# Fitting a minibinder to methylmalonyl-CoA epimerase

A protein surface that mixes charged side chains with exposed nonpolar patches poses a chemical problem: a binder must cover the patches without leaving buried charges unpaired. This site on methylmalonyl-CoA epimerase from Gemmatimonadota presented such a mixture to a 65-residue minibinder. All structures and outcomes described here were predicted by computation, and none was checked by experiment.

Target sequence: MSERTLDHVGIAVPSLDEAIATWAALTEGPAAGRETVLDQGVEVVFVGSGHGRVELLAPTRADSPIARFLDRRGPGLHHLCYRVPDLRSALAAHASAGFELIDLEPRRGTHDHLVAFLHPRTSGGVLVELLEKRDRTVSAI

Starting binder sequence: SKMEIAKELLDKGKYDEMADYAIKQGLSNDLIVSVILSSDKDHKKAIDALKKRGKNTKFIEYYLN

Modelled complex:
């Protein structure tokens, strides 16, 4: 079984504009892929381009889940995200191994990838996201 | 919008109707969290109405609890 790749670290912040400057300095990398996700009430941006990149998440409305997270826990680490080749299989295996799933089924995340979260109760207090990249070129059939 | 309709039902205290609408219309877990957070109604009753209908509420509970 091959080692999983860290896709990104998610950081909850009050505002993207201020956080980009900080994380560009810390990663020495550019901001890219700024996206507003209306149904989640969040705007996101990646800073850095490799396995050490961060995903900044800022709320766009007071009733977003990220706004609630910030209110309850303050800005900072939100999640770690690992890539998996087959998300449905990974969820089944983790459920069988005693991990608590937040998402029982894959759902679409930002950039149209498939994602699911594991509950931090069974992952040492860390919210863990699993991500299956969608290759549109291969999936065009 | 579908979020606004769900919010209107919840604001009127129509927990079961809100849950029926949210599930029938396929509202995302994120939108359901937003509906509940935007209302001064009982979060637990809203979550329970969704549970009664077989919805997995772990995502919603993570943010609301």
């Amino acid at each position: 079984m091959s080692e999983r790749t860290l896709d990104h670290v998610g950081i909850a912040v009050p505002s993207l504009d201020e956080a980009i400057a900080t994380w560009a300095a810390l990663t020495e990398g550019p901001a890219a892929g700024r996206e507003t996700v209306l149904d989640q009430g969040v705007e996101v941006v990646f800073v850095g381009s490799g396995h050490g990149r961060v995903e900044l998440l800022a709320p766009t409305r007071a009733d977003s889940p990220i706004a609630r997270f910030l209110d309850r826990r303050g800005p900072g680490l939100h999640h770690l995200c690992y890539r998996v080749p087959d998300l449905r299989s990974a969820l089944a295996a983790h459920a069988s191994a005693g991990f608590e799933l937040i998402d029982l089924e894959p759902r679409r995340g930002t950039h149209d990838h498939l994602v699911a979260f594991l509950h931090p109760r069974t992952s040492g207090g860390v919210l863990v996201e699993l991500l299956e990249k969608r290759d549109r070129t291969v999936s065009a059939i | 919008s579908k979020m606004e309709i769900a919010k209107e039902l919840l604001d009127k205290g129509k927990y079961d109707e809100m849950a029926d609408y949210a599930i029938k219309q396929g509202l995302s877990n994120d939108l359901i969290v937003s509906v509940i957070l935007s209302s001064d109604k009982d979060h637990k009753k809203a979550i329970d109405a969704l549970k009664k209908r077989g919805k997995n509420t772990k995502f919603i509970e993570y943010y609301l609890n």

Binder helix 3 lay against target Asp39, Gln40 and the stretch from Arg61 to Arg68, while binder helix 5 reached target Ile102, His78 and Arg73. Each candidate was made from, and compared with, the incumbent, meaning the best design so far. Below, residues belong to the binder unless assigned to the target.

## The two contact helices

Candidate 1 carried p.Val33Leu/p.Lys58Trp/p.Tyr63Ile. Val33 and Tyr63 had rested on target Pro65, with Tyr63 also hydrogen-bonding to target His78 and, through its backbone, Arg68. Lys58 had touched target Ile102 and formed a salt bridge with target Glu100. The candidate ranked lower than the starting design. It had no reliable binding pose, and no single substitution could be blamed.

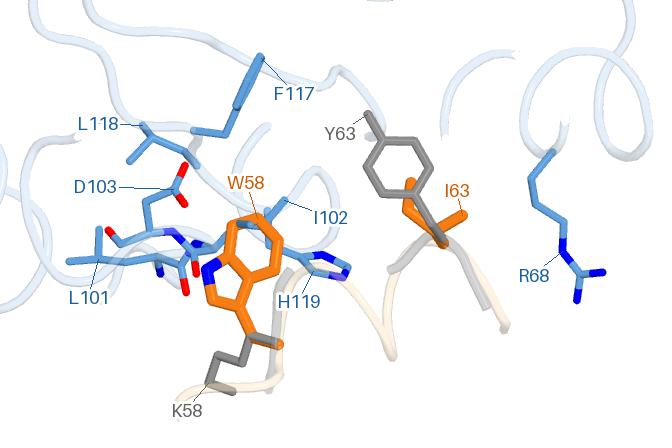
The substitutions p.Tyr63Ile/p.Lys58Trp are overlaid on the incumbent's pose near target Arg68 and Ile102, with old side chains gray, new ones orange and target residues blue. Only one of the repeated predictions is pictured each time, with dashes for its possible hydrogen bonds; only those that persist from model to model count as bonds in the text.

Candidate 2, p.Leu64Glu, changed a helix 5 residue whose backbone hydrogen-bonded to target Arg68. The result was a predicted loss, with the binder's placement uncertain. Glutamate offers the same backbone, so that contact did not explain the result.

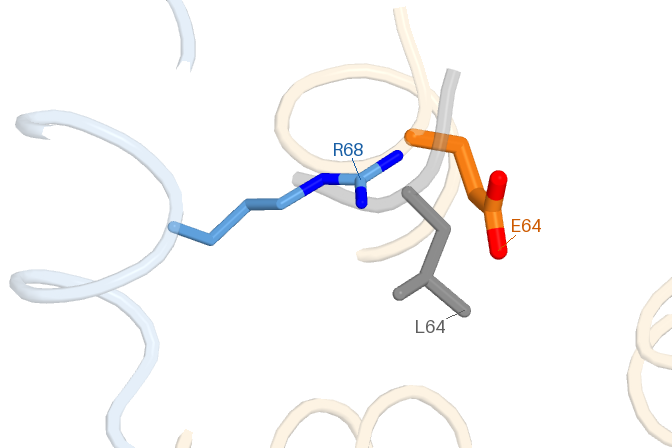
The substitution p.Leu64Glu is shown beside target Arg68.

Candidate 3 combined p.Leu31Phe/p.Lys58Gly/p.Phe59Asp. Leu31 had leaned on target Asp39, while Lys58 and Phe59 had covered target Ile102. The modelled interaction weakened, and no dependable pose emerged. Stripping nonpolar cover from the isoleucine may have contributed, although the substitutions were not separated.

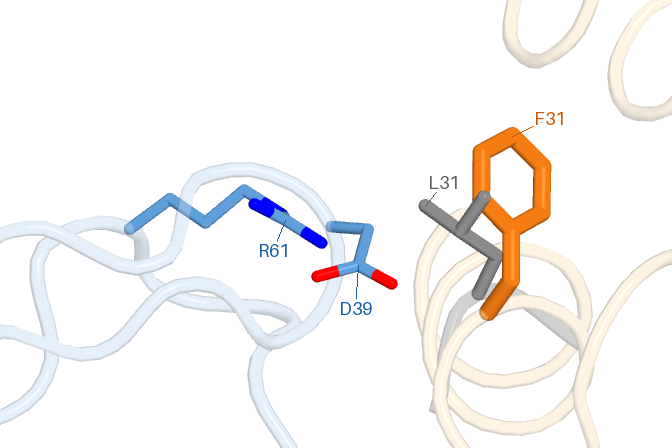
The substitution p.Leu31Phe is overlaid on the incumbent's pose near target Asp39 and Arg61.

## The entrance to helix 3

Candidate 4, p.Asn29Ser, altered the beginning of helix 3, where asparagine only grazed target Asp103. It ranked lower and could not be placed with confidence. So faint a contact offered little explanation.

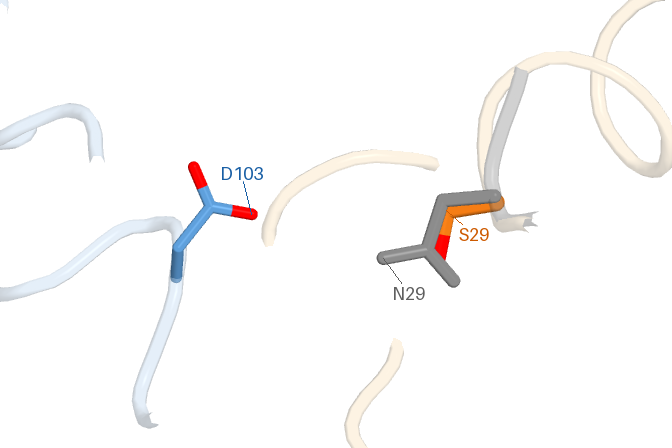
The substitution p.Asn29Ser is superimposed on the incumbent's pose beside target Asp103.

Candidate 5, p.Ser28Ile, changed the preceding loop residue, which scarcely reached target Asp39. It brought a large predicted gain and became the incumbent. Ile28 packed against that aspartate, suggesting that the larger side chain added useful contact at the rim. Elsewhere, the Leu64 backbone gained a hydrogen bond to target Arg72 and Lys58 lost its packing against target Ile102, so the benefit may not have been purely local.

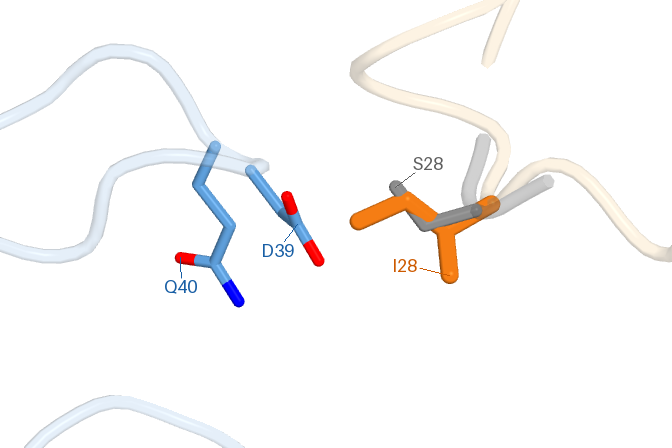
The substitution p.Ser28Ile is shown with target Asp39 and Gln40.

## The face of helix 3 and the end of helix 5

Candidate 6, p.Leu31Met, replaced the leucine lying against target Asp39. It ranked far below the Ile28 incumbent and lacked a trustworthy pose. Methionine is also nonpolar, but unbranched and more flexible, so leucine's shape probably mattered.

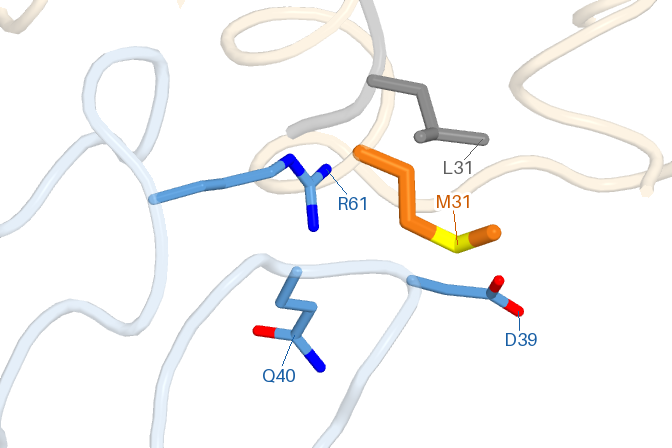
The substitution p.Leu31Met appears with target Asp39, Gln40 and Arg61.

Candidate 7, p.Val33Arg, exchanged the valine resting on target Pro65. The modelled interaction became much weaker, with no settled arrangement of the partners. A long, charged side chain was probably a poor match for close contact with proline's nonpolar ring.

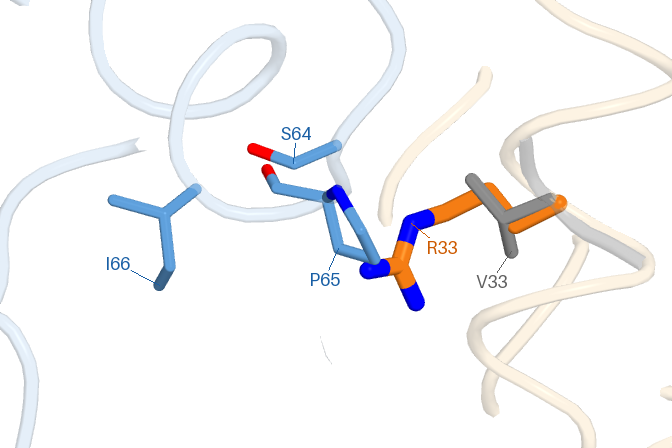
The substitution p.Val33Arg is overlaid on the incumbent's pose near target Ser64, Pro65 and Ile66.

Candidate 8 carried p.Asp30Asn/p.Tyr63Phe/p.Asn65Thr. Asp30 had touched target Gln40 and paired with target Arg107, Tyr63 had hydrogen-bonded to target His78, and the Asn65 backbone to target Arg72. A large predicted loss followed, and the pose was uncertain. Although similar in size, the replacements removed a negative charge and a phenolic hydroxyl, either of which could have mattered.

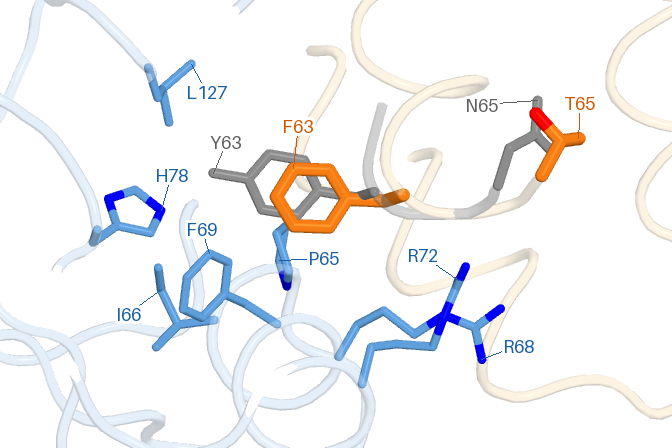
The substitutions p.Tyr63Phe/p.Asn65Thr are laid onto the incumbent's pose near target Pro65, Arg72 and His78.

Candidate 9 introduced p.Met3Glu/p.Val33Ile/p.Tyr63Glu. Met3, in helix 1, had brushed target Arg61 and Asp63, while Val33 and Tyr63 both met target Pro65. This combination ranked far lower and gave no reliable complex. Exchanging an aromatic ring for a carboxylate beside the proline was one plausible cause.

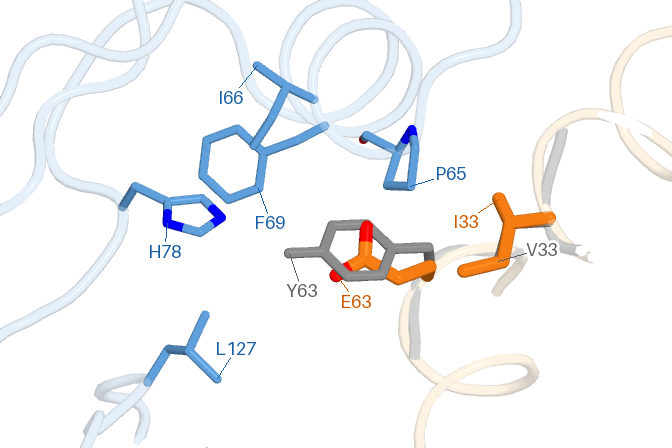
The substitutions p.Tyr63Glu/p.Val33Ile are overlaid on the incumbent's pose near target Pro65, Phe69 and His78.

Candidate 10, p.Met3Ile/p.Leu31Val/p.Tyr63Arg, changed the same peripheral methionine, the leucine on target Asp39 and the tyrosine by target Pro65 and His78. The predicted loss was large, and the binder's position was unresolved. Shortening the leucine or placing a charge at the tyrosine's site might each have disturbed packing.

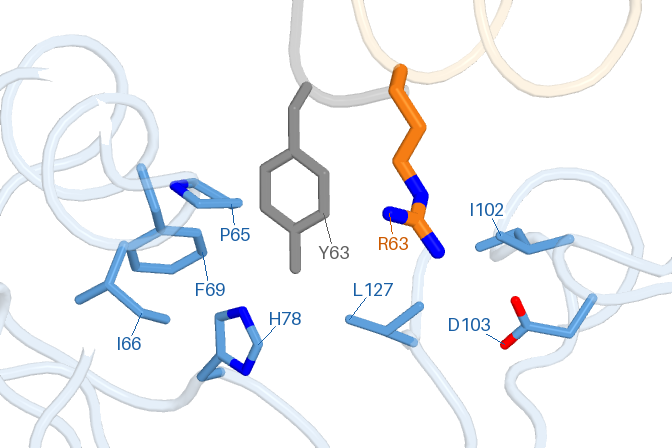
The substitution p.Tyr63Arg is shown among target Pro65, Phe69, His78 and Leu127.

Candidate 11, p.Ser34Tyr, replaced a serine that nestled against target Asp63, hydrogen-bonding to its backbone and to target Arg61. The modelled interaction weakened greatly, leaving no credible pose. Tyrosine holds its hydroxyl much farther from the helix, so it probably could neither fit the space nor reproduce those bonds.

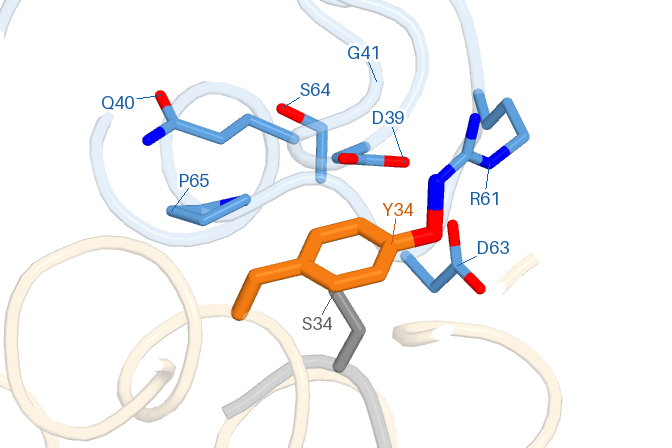
The substitution p.Ser34Tyr appears with target Arg61, Asp63 and their neighbors.

Candidate 12, p.Tyr63Ala, changed only the tyrosine that met target Pro65, Arg68 and His78. It ranked far lower and had no well-defined placement. A methyl group can replace neither the ring's packing nor the hydroxyl's hydrogen bond. This isolated substitution suggested that the tyrosine side chain mattered in itself, consistent with every combination that had removed it.

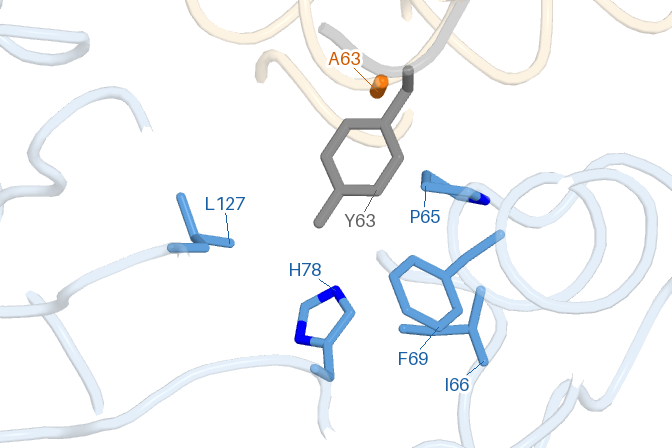
The substitution p.Tyr63Ala is shown with target Pro65, Ile66, Phe69, His78 and Leu127.

Candidate 13, p.Leu37Asp, altered a helix 3 leucine lying across target Asp63 and Arg68. It produced a large predicted loss and no dependable pose. Lost packing and repulsion from the target's aspartate may have outweighed any attraction to the arginine.

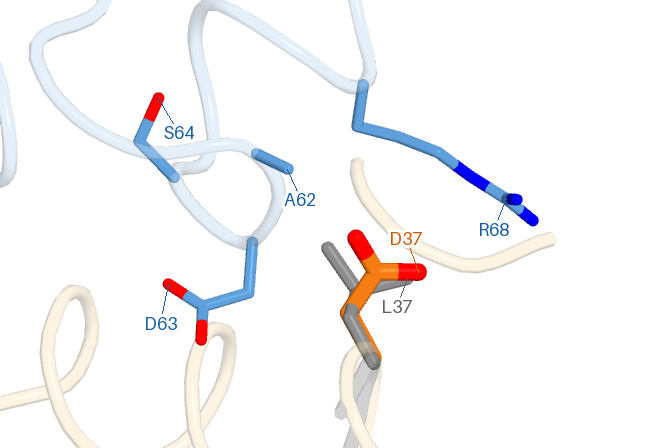
The substitution p.Leu37Asp is superimposed on the incumbent's pose near target Asp63 and Arg68.

## The patch around target Ile102 and Arg107

Candidate 14 combined p.Ile28Ser/p.Asp30Glu/p.Phe59Leu. Ile28 had contacted target Asp39, Asp30 had engaged target Gln40 and Arg107, and Phe59 had lain against target Ile102 and Arg107. The candidate ranked higher and became the incumbent, carrying all three substitutions forward.

Glu30 kept the aspartate's contacts, including the salt bridge, and also reached target Pro65. Leu59 packed against target Ile102 and Phe117, while the restored Ser28 only skimmed target Asp39. Asn56 traded packing against target Leu104 for a hydrogen bond to the backbone of target Ile102, and Tyr62 lost its packing against that isoleucine. The longer acid or the smaller hydrophobic residue may have improved the fit, but neither was tested alone. Ile28 was evidently dispensable in this setting.

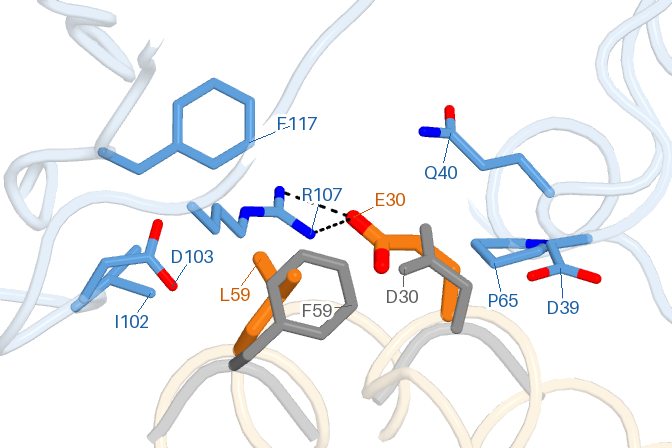
The substitutions p.Asp30Glu/p.Phe59Leu are shown with target Gln40, Pro65, Ile102, Arg107 and Phe117.

Candidate 15, p.Asn29Pro, replaced the asparagine that lightly touched target Asp103. The modelled interaction grew stronger, making this the incumbent. Pro29 merely grazed target Arg107, while Lys58 gained a hydrogen bond to the backbone of target Leu101. Proline often suits the first turn of a helix, and it may have restrained the backbone in a way that neither asparagine nor serine could.

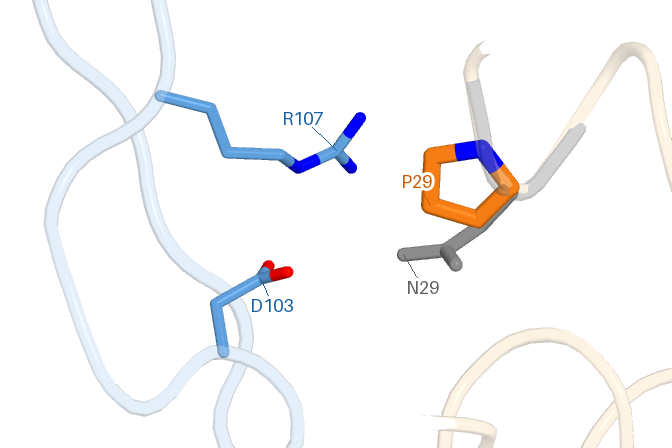
The substitution p.Asn29Pro appears beside target Asp103 and Arg107.

Candidate 16, p.Leu59Tyr, changed the leucine resting on target Ile102. It ranked far below the incumbent. Tyr59 still met that isoleucine, and Asn56 and Tyr62 regained their earlier packing, but Lys58 lost its bond to target Leu101. A bulky ring with a polar tip may have suited this nonpolar patch poorly, despite the added contacts nearby.

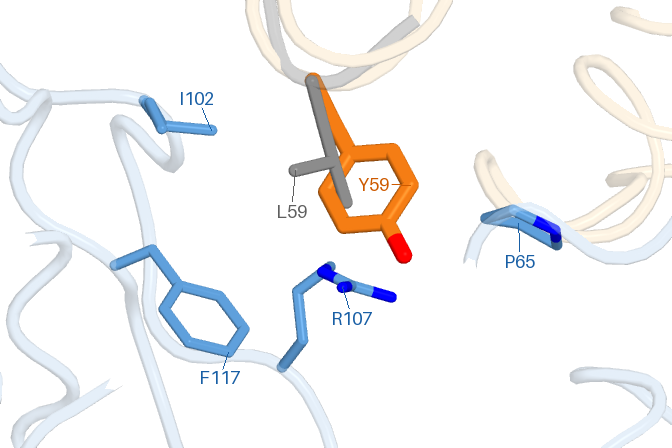
The substitution p.Leu59Tyr is shown with target Pro65, Ile102, Arg107 and Phe117.

Candidate 17, p.Glu30Val, replaced the glutamate that touched target Gln40 and Pro65 and paired with target Arg107. The predicted loss was large, with no reliable pose. Valine is short and uncharged, so the likely cost was the salt bridge that both aspartate and glutamate had supplied.

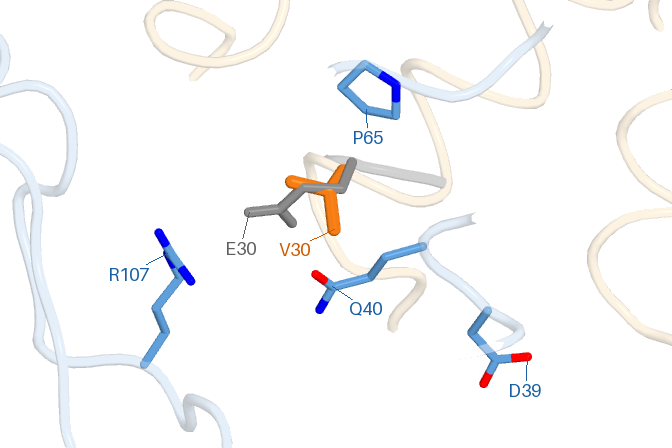
The substitution p.Glu30Val appears with target Gln40, Pro65 and Arg107.

## The interface as a whole

Candidate 15 was the best design overall. It differed from the start by p.Asn29Pro/p.Asp30Glu/p.Phe59Leu, ranked far higher, and had a confidently predicted interface.

Final binder sequence: SKMEIAKELLDKGKYDEMADYAIKQGLSPELIVSVILSSDKDHKKAIDALKKRGKNTKLIEYYLN

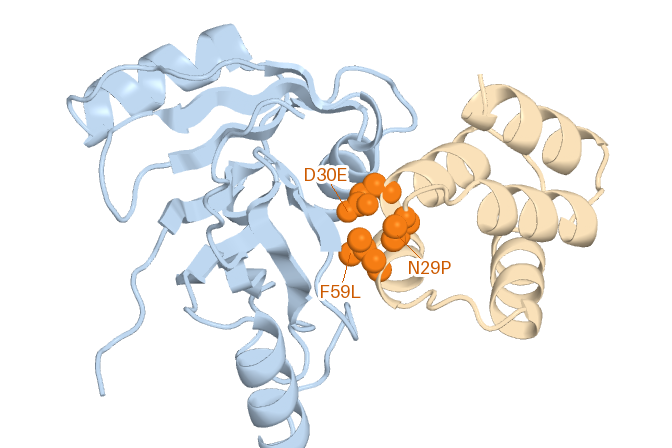
The final complex is shown with the target pale blue, the binder pale orange and the side chains that differ from the start as orange spheres.

On helix 3, the predictions favored proline at position 29, followed by an acid at 30 to pair with target Arg107. They also favored leucine at 31 against target Asp39, compact valine at 33 against target Pro65, a small hydrogen-bonding serine at 34 by target Arg61 and Asp63, and leucine at 37 across target Asp63 and Arg68.

On helix 5, they favored tyrosine at 63, spanning target Pro65 and His78, and leucine over glutamate at 64. The best design also placed Lys58 and Leu59 against target Ile102, set Tyr62 against target Arg73, Pro120 and Leu127, and offered its terminal backbone to target Arg68 and Arg72.

The predictions argued against methionine at 31, arginine at 33, bulk at 34, an acid at 37, tyrosine at 59, and removal of the charge at 30 or the ring at 63. Even beside the target's charged residues, they often favored a well-fitted nonpolar side chain over an added charge.